# Side-chain swaps in an antibody Fv against a Lactococcus DUF2508 protein

The target was a DUF2508 domain-containing protein from Lactococcus.

Target sequence: MSRQEENQKRREYSDRLRQHIASRLNLPECQELRLKIDCLCSRHYAPDSEEARQYIEKAKNYNVKRRLHFIRLYQKRYDELLYKGWEG

Starting Fv, numbered sequentially along each chain: VH: QITLKESGPTLVKPTQTLTLTCTVSGFSLTKYGVHWIRQPPGKALEWLGVIAYDDDKYYNAAFMSRLTITKDNSKNQVVLTMNNMDPVDTATYYCARDSGPRGVFAYWGQGTLVTVSS VL: DIQMTQSPSSLSASVGDRVTITCKASQDIILQLAWYQQKPGKAPKLLIYDALTLHTGVPDRFSGSGYGTDFTFTISSLQPEDIATYFCQQGLDNPLTFGQGTKLEIK

Modelled complex:
């Protein structure tokens, strides 16, 4: 396989992956997990919903270890949902 | 259009206080935090600190004894003050807007080189 | 503090080559990693965030991968305009920290 053919296959793979992920980002569970993760990270911008405000208030009381625990938990589930059905 | 621009002196003598102003446009300081990040010539970027949308401040512990970040929301200005400057503080100083979650920076000022020497 | 260590420190490659840069975090940062391009005299330009997501307007020859502590940045076919220094950055915890950079040159 030529270098040009390999590069084209990689671009096509990347485009398919982007389209697959994009199709799943609007799923309600993905949106909720994204919001929870965002509110737990080092966030310095204003919440844009009452739900976000409530998550930020709860997160303010977490120590670093607990904050990282929930980030890891939600990120794992988020990735599982985004990649569900992806075959490579 | 989102812009940030650093202004202030380009030459500071050792022991003096550095004051830099970041003037922002295209977003509100009541909605987004602004970070200060510096880069010594030929070296890695160093995060200095942030002033959040709600005036909460977070400083890098390595600098926090001599670092103050303040802002005026109505003037669209964020001010960095760093006391007791030393030649090792010579760097390009950037302000950058938090691009939402995760401490990611899509919007940077052009930077201003501050030289600390006699 | 979370240290970010890049490899290699410098790299020379030909137009059309596949280029790979690695970044290692001293602690698990999950996917909280960004990649930046910086040209001389300019501010860094965000290329990739969340380890693998291309920022808007970034050409798809750039890609990222990794999870946890080991991350890879790839340019699939090097172009002349890609001459720059590339940095990784963790966004998990303060202080936010950057890799020391990889200087990329064209042979």
């Amino acid at each position: 396989m030529s270098r040009q053919e390999e590069n084209q296959k990689r671009r096509e793979y990347s485009d398919r992956l982007r389209q697959h992920i994009a199709s799943r980002l609007n799923l309600p569970e993905c949106q909720e997990l994204r919001l929870k993760i965002d509110c737990l990270c080092s966030r310095h911008y204003a919440p844009d919903s009452e739900e976000a405000r409530q998550y930020i208030e709860k997160a303010k009381n977490y120590n670093v270890k607990r904050r990282l625990h929930f980030i890891r938990l939600y990120q794992k589930r988020y990735d599982e949902l985004l990649y569900k059905g992806w075959e490579g | 259009q989102i812009t940030l621009k650093e202004s202030g002196p380009t030459l500071v003598k050792p022991t003096q206080t550095l004051t830099l102003t970041c003037t922002v446009s295209g977003f509100s300081l009541t909605k987004y935090g602004v970070h200060w990040i510096r880069q010594p010539p030929g070296k890695a970027l160093e995060w200095l600190g942030v002033i959040a949308y709600d005036d909460d401040k977070y400083y890098n512990a390595a600098f926090m004894s001599r670092l103050t970040i303040t802002k005026d929301n109505s003037k669209n200005q964020v001010v960095l003050t760093m006391n007791n400057m030393d030649p090792v503080d010579t760097a390009t100083y950037y302000c950058a807007r938090d691009s939402g979650p995760r401490g990611v920076f899509a919007y940077w000022g052009q930077g201003t080189l501050v030289t600390v020497s006699s | 503090d979370i240290q970010m260590t890049q490899s290699p420190s410098s790299l020379s490659a030909s137009v059309g080559d596949r280029v790979t840069i690695t970044c290692k975090a001293s602690q698990d940062i999950i996917l909280q990693l960004a990649w930046y391009q910086q040209k001389p005299g300019k501010a860094p330009k965000l290329l990739i965030y969340d380890a693998l997501t291309l920022h808007t307007g970034v050409p798809d020859r750039f890609s990222g991968s990794g999870y946890g502590t080991d991350f890879t940045f790839t340019i699939s076919s090097l172009q002349p305009e890609d001459i720059a220094t590339y940095f990784c950055q963790q966004g998990l915890d303060n202080p936010l920290t950057f890799g020391q950079g990889t200087k990329l040159e064209i042979k």

All structures and binding outcomes described here were computed, not measured.

## 1. Heavy R102N

Heavy R102N, in CDR-H3, left predicted binding essentially where it was. The arginine had formed a salt bridge with target D38 but lay near the like charge of target R34. Asparagine only grazed target R34, C41 and S42. Losing an attraction and a repulsion together may have balanced out, and the starting design remained the incumbent.

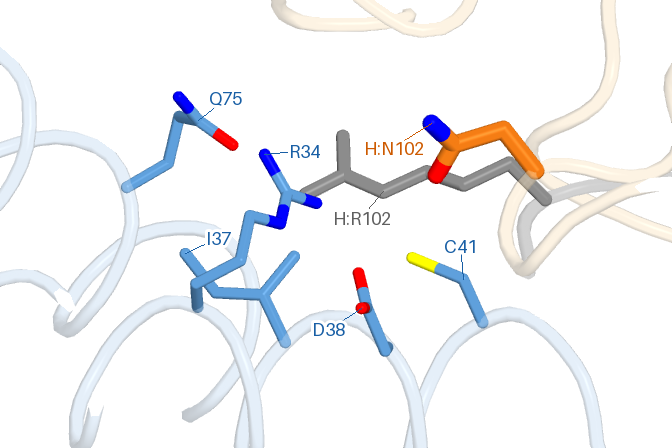
Heavy R102N near target R34, D38 and C41, with the old side chain gray, the new one orange and target residues blue. The close-ups each come from a single predicted structure, whose polar contacts are dashed; the text follows the consensus of the predictions, so the two can differ.

## 2. Light N94D

Light N94D, in CDR-L3, held modelled binding level with the incumbent. Asparagine had brushed target H44, whereas aspartate formed a salt bridge with target R43. The new pairing perhaps only repaid the cost of drawing charges out of water. The swap was not kept.

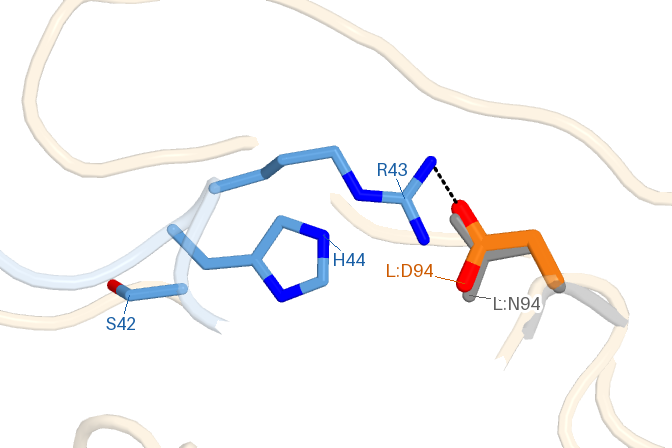
Light N94D beside target S42, R43 and H44.

## 3. Heavy P101W / light L52I

The variant heavy P101W / light L52I was classed as neutral for predicted affinity. In CDR-H3, tryptophan retained the proline's contacts with target D38 and Y45 and reached target C39. In CDR-L2, isoleucine gave up the leucine's faint contact with target Y83. The separate effects were unresolved, and neither swap was retained.

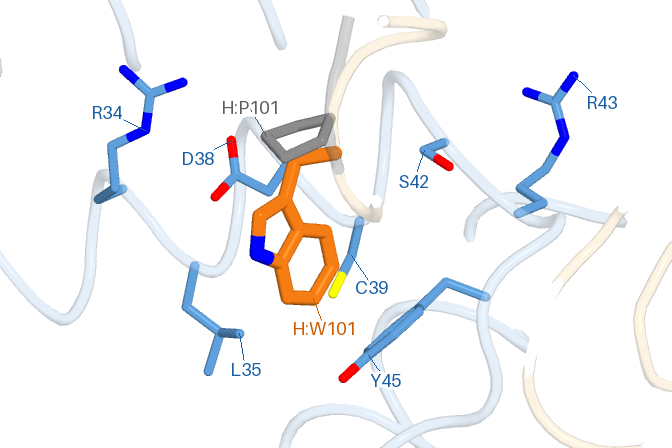
Heavy P101W with target D38, C39 and Y45.

## 4. Heavy Y53W

Heavy Y53W left the computed stability of the complex about the same. Both aromatic residues, in CDR-H2, lay along target H44, Y45, A46 and P47 and shared a main-chain hydrogen bond with target H44. Tryptophan added a hydrogen bond to the backbone of target Y45 without evident benefit. Either ring seemed to cover this loop adequately, and tyrosine stayed.

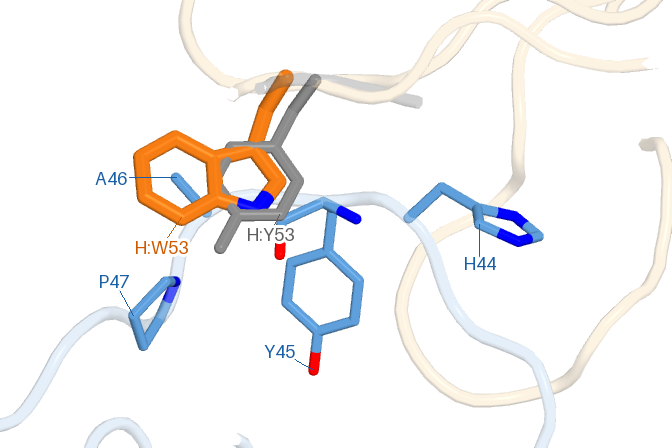
Heavy Y53W alongside target H44, Y45, A46 and P47.

## 5. Heavy G100H

The prediction for heavy G100H was little change in binding. This CDR-H3 histidine rested against target Y45, which glycine had scarcely reached. Elsewhere, light D28 exchanged its salt bridge with target R72 for a backbone hydrogen bond. There was apparently room for a ring but little reward, and the incumbent stood.

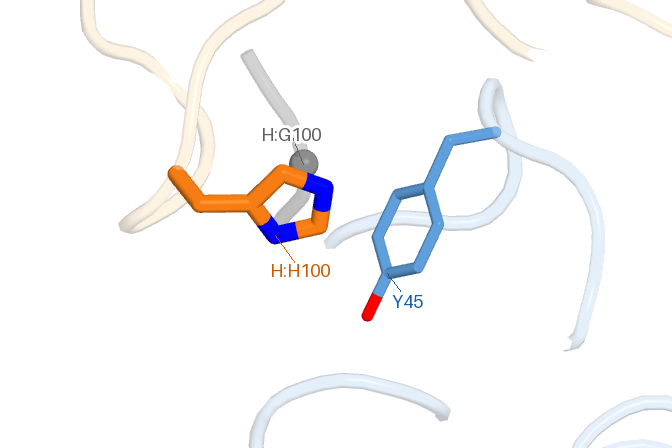
Heavy G100H next to target Y45.

## 6. Light I30L

With light I30L, the binder was expected to bind about as tightly. In CDR-L1, isoleucine had contacted I71, R72 and Q75 on a target helix; leucine kept only target I71 and R72. Reaching target Q75 from here therefore appeared dispensable while the remaining hydrophobic packing survived. Isoleucine was retained.

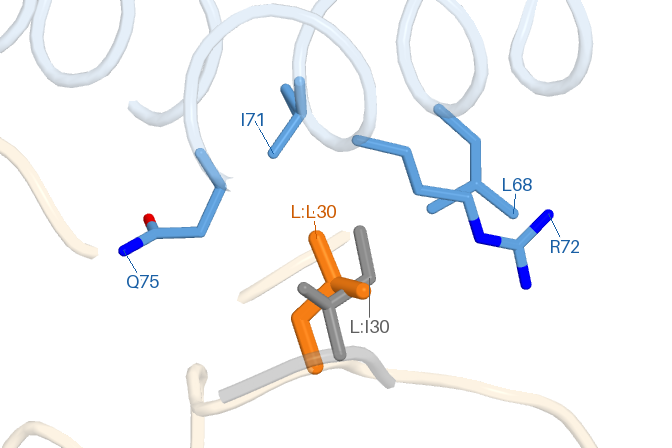
Light I30L with target I71, R72 and Q75.

## 7. Light L31I

Light L31I pushed predicted binding upward. Both side chains at this CDR-L1 position leaned against target Q75, so the contacts did not explain the gain. Isoleucine branches closer to the backbone and may have suited the local loop shape. This variant became the incumbent.

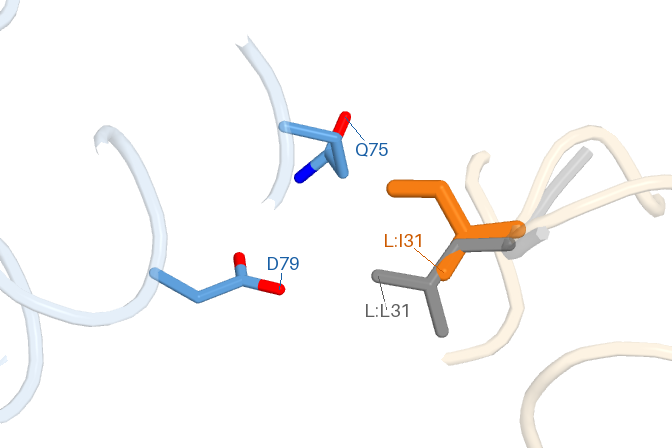
Light L31I near target Q75 and D79.

## 8. Heavy Y53D/G100H

Heavy Y53D/G100H put modelled binding far below the incumbent's and was discarded. The complex could not be placed reliably, leaving the new contacts unknown. Previously, heavy Y53 had covered target H44 through P47, while heavy G100 had skimmed target S42 and Y45.

Since heavy G100H alone had been neutral in the starting design, suspicion fell on replacing a broad aromatic surface with a short, charged aspartate. Heavy Y53D was not tested alone, however.

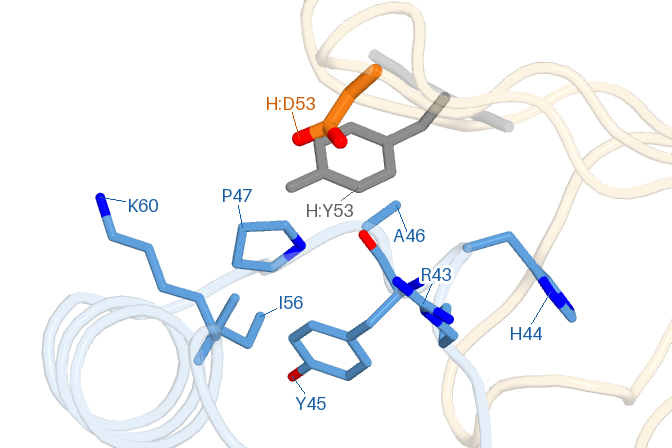
Heavy Y53D with target H44, Y45, A46 and P47.

## 9. Light Q32F/D93Q

Light Q32F/D93Q was classed as affinity-enhancing in the predictions. In CDR-L1, glutamine had contacted target C41, whereas phenylalanine spanned target I37, C41, I71 and Q75, a largely nonpolar helical surface suited to an aromatic ring. In CDR-L3, the aspartate's salt bridge with target R67 gave way to a glancing contact between glutamine and target L68. Light L92 also lost a backbone hydrogen bond to target R67.

Broader packing plausibly outweighed the polar losses, although neither swap could be credited separately. Both joined light L31I in the new incumbent.

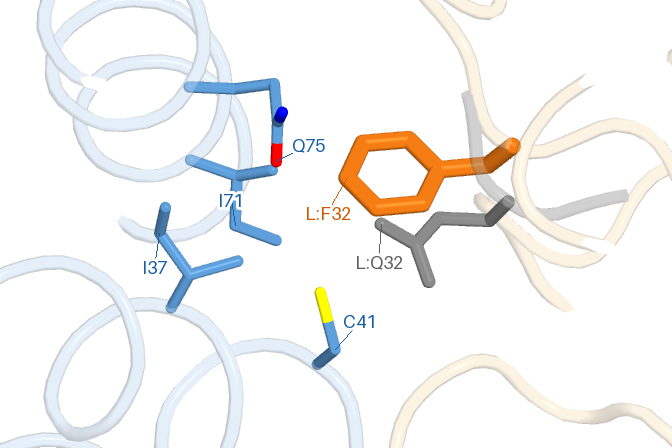
Light Q32F among target I37, C41, I71 and Q75.

## 10. Heavy Y32F / light L92F

Heavy Y32F / light L92F destabilized the modelled complex. Each phenylalanine kept its predecessor's partners: target Y45 for the CDR-H1 position, and target L68 and I71 for the CDR-L3 position. Elsewhere, heavy H35 gained contact with target H44, and heavy D54 lost a salt bridge with target K60. That loss, the missing tyrosine hydroxyl or the added light-chain bulk could each have contributed. The pair was dropped.

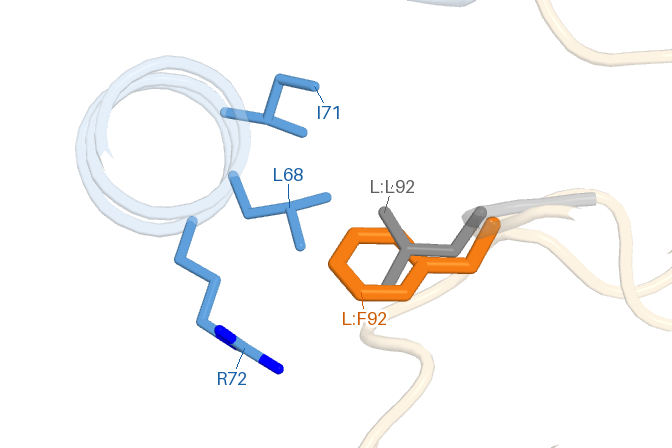
Light L92F beside target L68, I71 and R72.

## 11. Heavy G103P

Heavy G103P was predicted to strengthen binding. Glycine had made no consistent target contact, and proline only brushed target C41. Nearby, however, heavy G100 gained a backbone hydrogen bond to target S42, while elsewhere light D50 lost its salt bridge with target R34. Because proline restricts backbone motion, it may have held CDR-H3 in a shape that fitted the target. The swap was carried into the incumbent.

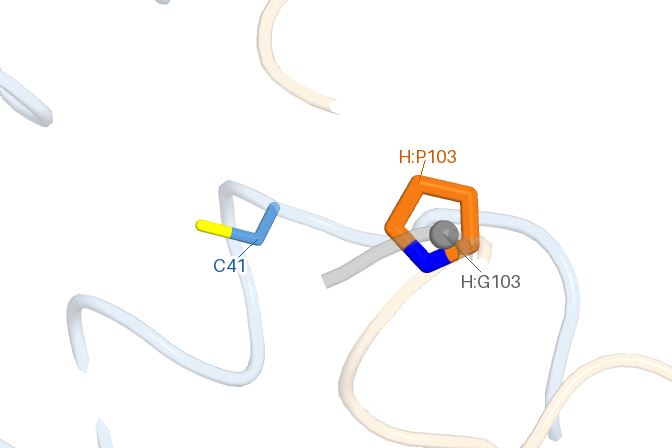
Heavy G103P near target C41.

## 12. Light I30E

With light I30E, the binder was expected to bind far less tightly. Glutamate stayed against target R72 and formed a salt bridge with target K76, but lost the isoleucine's packing with target I71 and Q75. Leucine had earlier surrendered target Q75 without penalty, so the likelier costs were losing target I71 and placing a charge beside a nonpolar patch. The incumbent was unchanged.

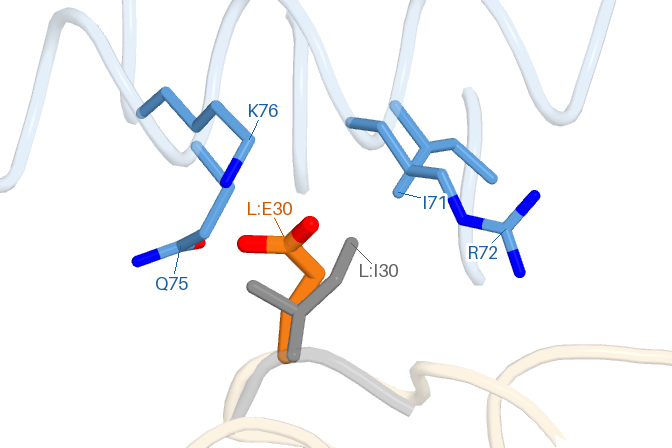
Light I30E with target I71, R72, Q75 and K76.

## 13. Heavy R102E

Heavy R102E drove predicted binding sharply downward and was rejected. Arginine had paired with target D38 and rested against target C41; glutamate merely grazed target R34. Heavy D98 also lost its hydrogen bond to target H44.

Neutral asparagine had been tolerated here, albeit in the starting design, so the missing salt bridge seemed an incomplete explanation. A negative charge near target D38 may have been repelled, disturbing the rest of CDR-H3.

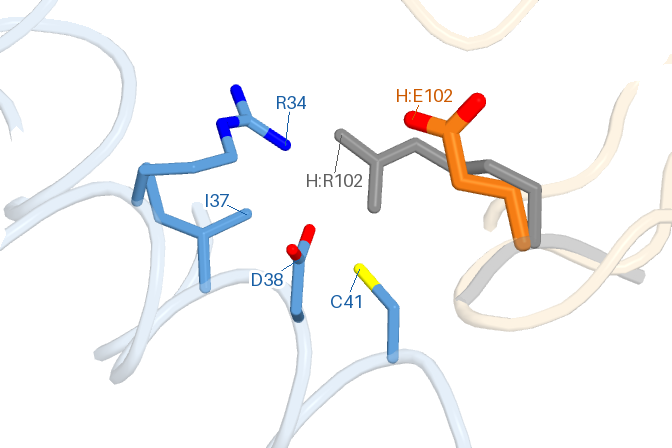
Heavy R102E near target R34, D38 and C41.

## 14. Heavy D98L

Heavy D98L brought computed binding far down relative to the incumbent. The CDR-H3 aspartate had hydrogen-bonded to target H44, which a leucine side chain cannot do. Leucine instead met target Y45, and the binder shifted on the target. Heavy G100 lost its bond to target S42, and heavy R102 its contact with target C41.

Light D28 gained packing with target R72, and light D50 a salt bridge with target R34, but these did not compensate. The aspartate, which was kept, appeared to help position the interface.

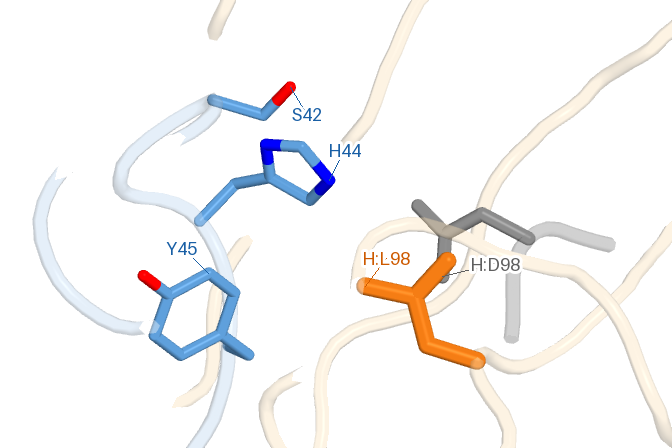
Heavy D98L with target S42, H44 and Y45.

## 15. Heavy G33S/D98S

Heavy G33S/D98S was classed as reducing predicted affinity. In CDR-H1, heavy S33 preserved the glycine's main-chain bond with target H44, packed against that residue and added a hydrogen bond to its backbone. Heavy S98, however, lost the aspartate's bond and found no stable target partner. Also lost were heavy A52's packing and heavy Y53's backbone bond with target H44, and heavy G100's bond to target S42.

The result fitted an anchoring role for heavy D98, though crowding by heavy S33 could also have contributed. Neither swap was kept.

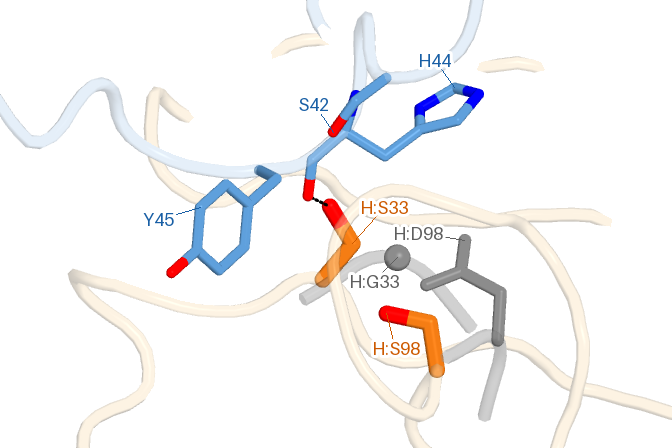
Heavy G33S/D98S around target S42, H44 and Y45.

## 16. Light F32Y

Light F32Y left the modelled complex about as stable as before. Tyrosine kept the contacts with target C41 and I71, lost target I37, and replaced packing against target Q75 with a hydrogen bond. Heavy K31 also gained packing with target A46. Gains and losses apparently offset each other, and phenylalanine stayed.

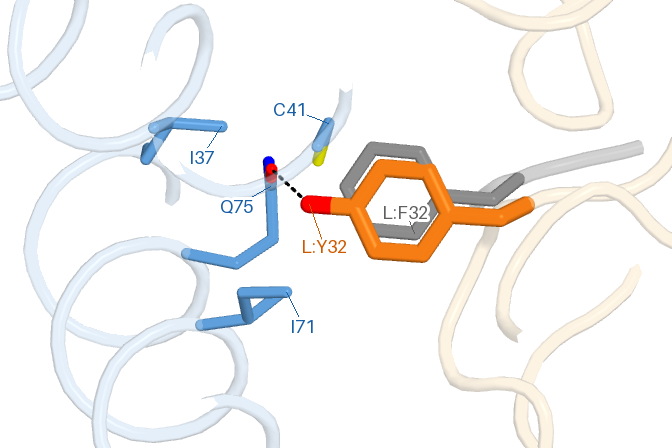
Light F32Y among target I37, C41, I71 and Q75.

## The final design

The best design combined heavy G103P with light L31I/Q32F/D93Q. Its predicted binding ranked far above the starting design's, with moderate confidence in the modelled interface.

Final sequence: VH: QITLKESGPTLVKPTQTLTLTCTVSGFSLTKYGVHWIRQPPGKALEWLGVIAYDDDKYYNAAFMSRLTITKDNSKNQVVLTMNNMDPVDTATYYCARDSGPRPVFAYWGQGTLVTVSS VL: DIQMTQSPSSLSASVGDRVTITCKASQDIIIFLAWYQQKPGKAPKLLIYDALTLHTGVPDRFSGSGYGTDFTFTISSLQPEDIATYFCQQGLQNPLTFGQGTKLEIK

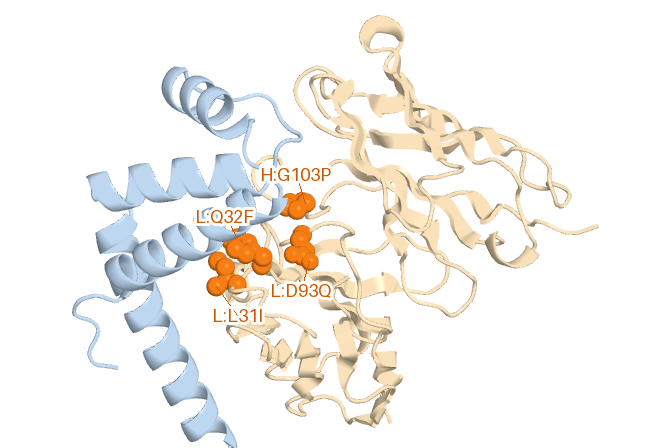
The whole final complex, with the target pale blue, the binder pale orange and side chains that differ from the start as orange spheres.

## What this target wants from a binder

At the target loop from S42 to D48, the predictions favored aromatic cover and well-placed hydrogen bonds. Heavy V50, A52, Y53 and Y58 surrounded target H44, which bonded to the heavy D98 side chain and the backbones of heavy G33 and Y53. Tyrosine and tryptophan served about equally at heavy 53. In CDR-H3, the models preferred aspartate at heavy 98 and proline at heavy 103, and accepted arginine or, in the starting design, asparagine at heavy 102.

On the target helices, the predictions favored nonpolar packing from the light chain: isoleucine or leucine at light 30, isoleucine at light 31, and phenylalanine or tyrosine at light 32, tested alongside light Q93. Light L92 covered target L68 and I71.

The models argued against glutamate at light 30 or heavy 102, against removing heavy D98 and, less directly, against aspartate at heavy 53. The pair heavy Y32F / light L92F was also disfavored. An added salt bridge or hydrogen bond was not, by itself, enough to improve predicted binding.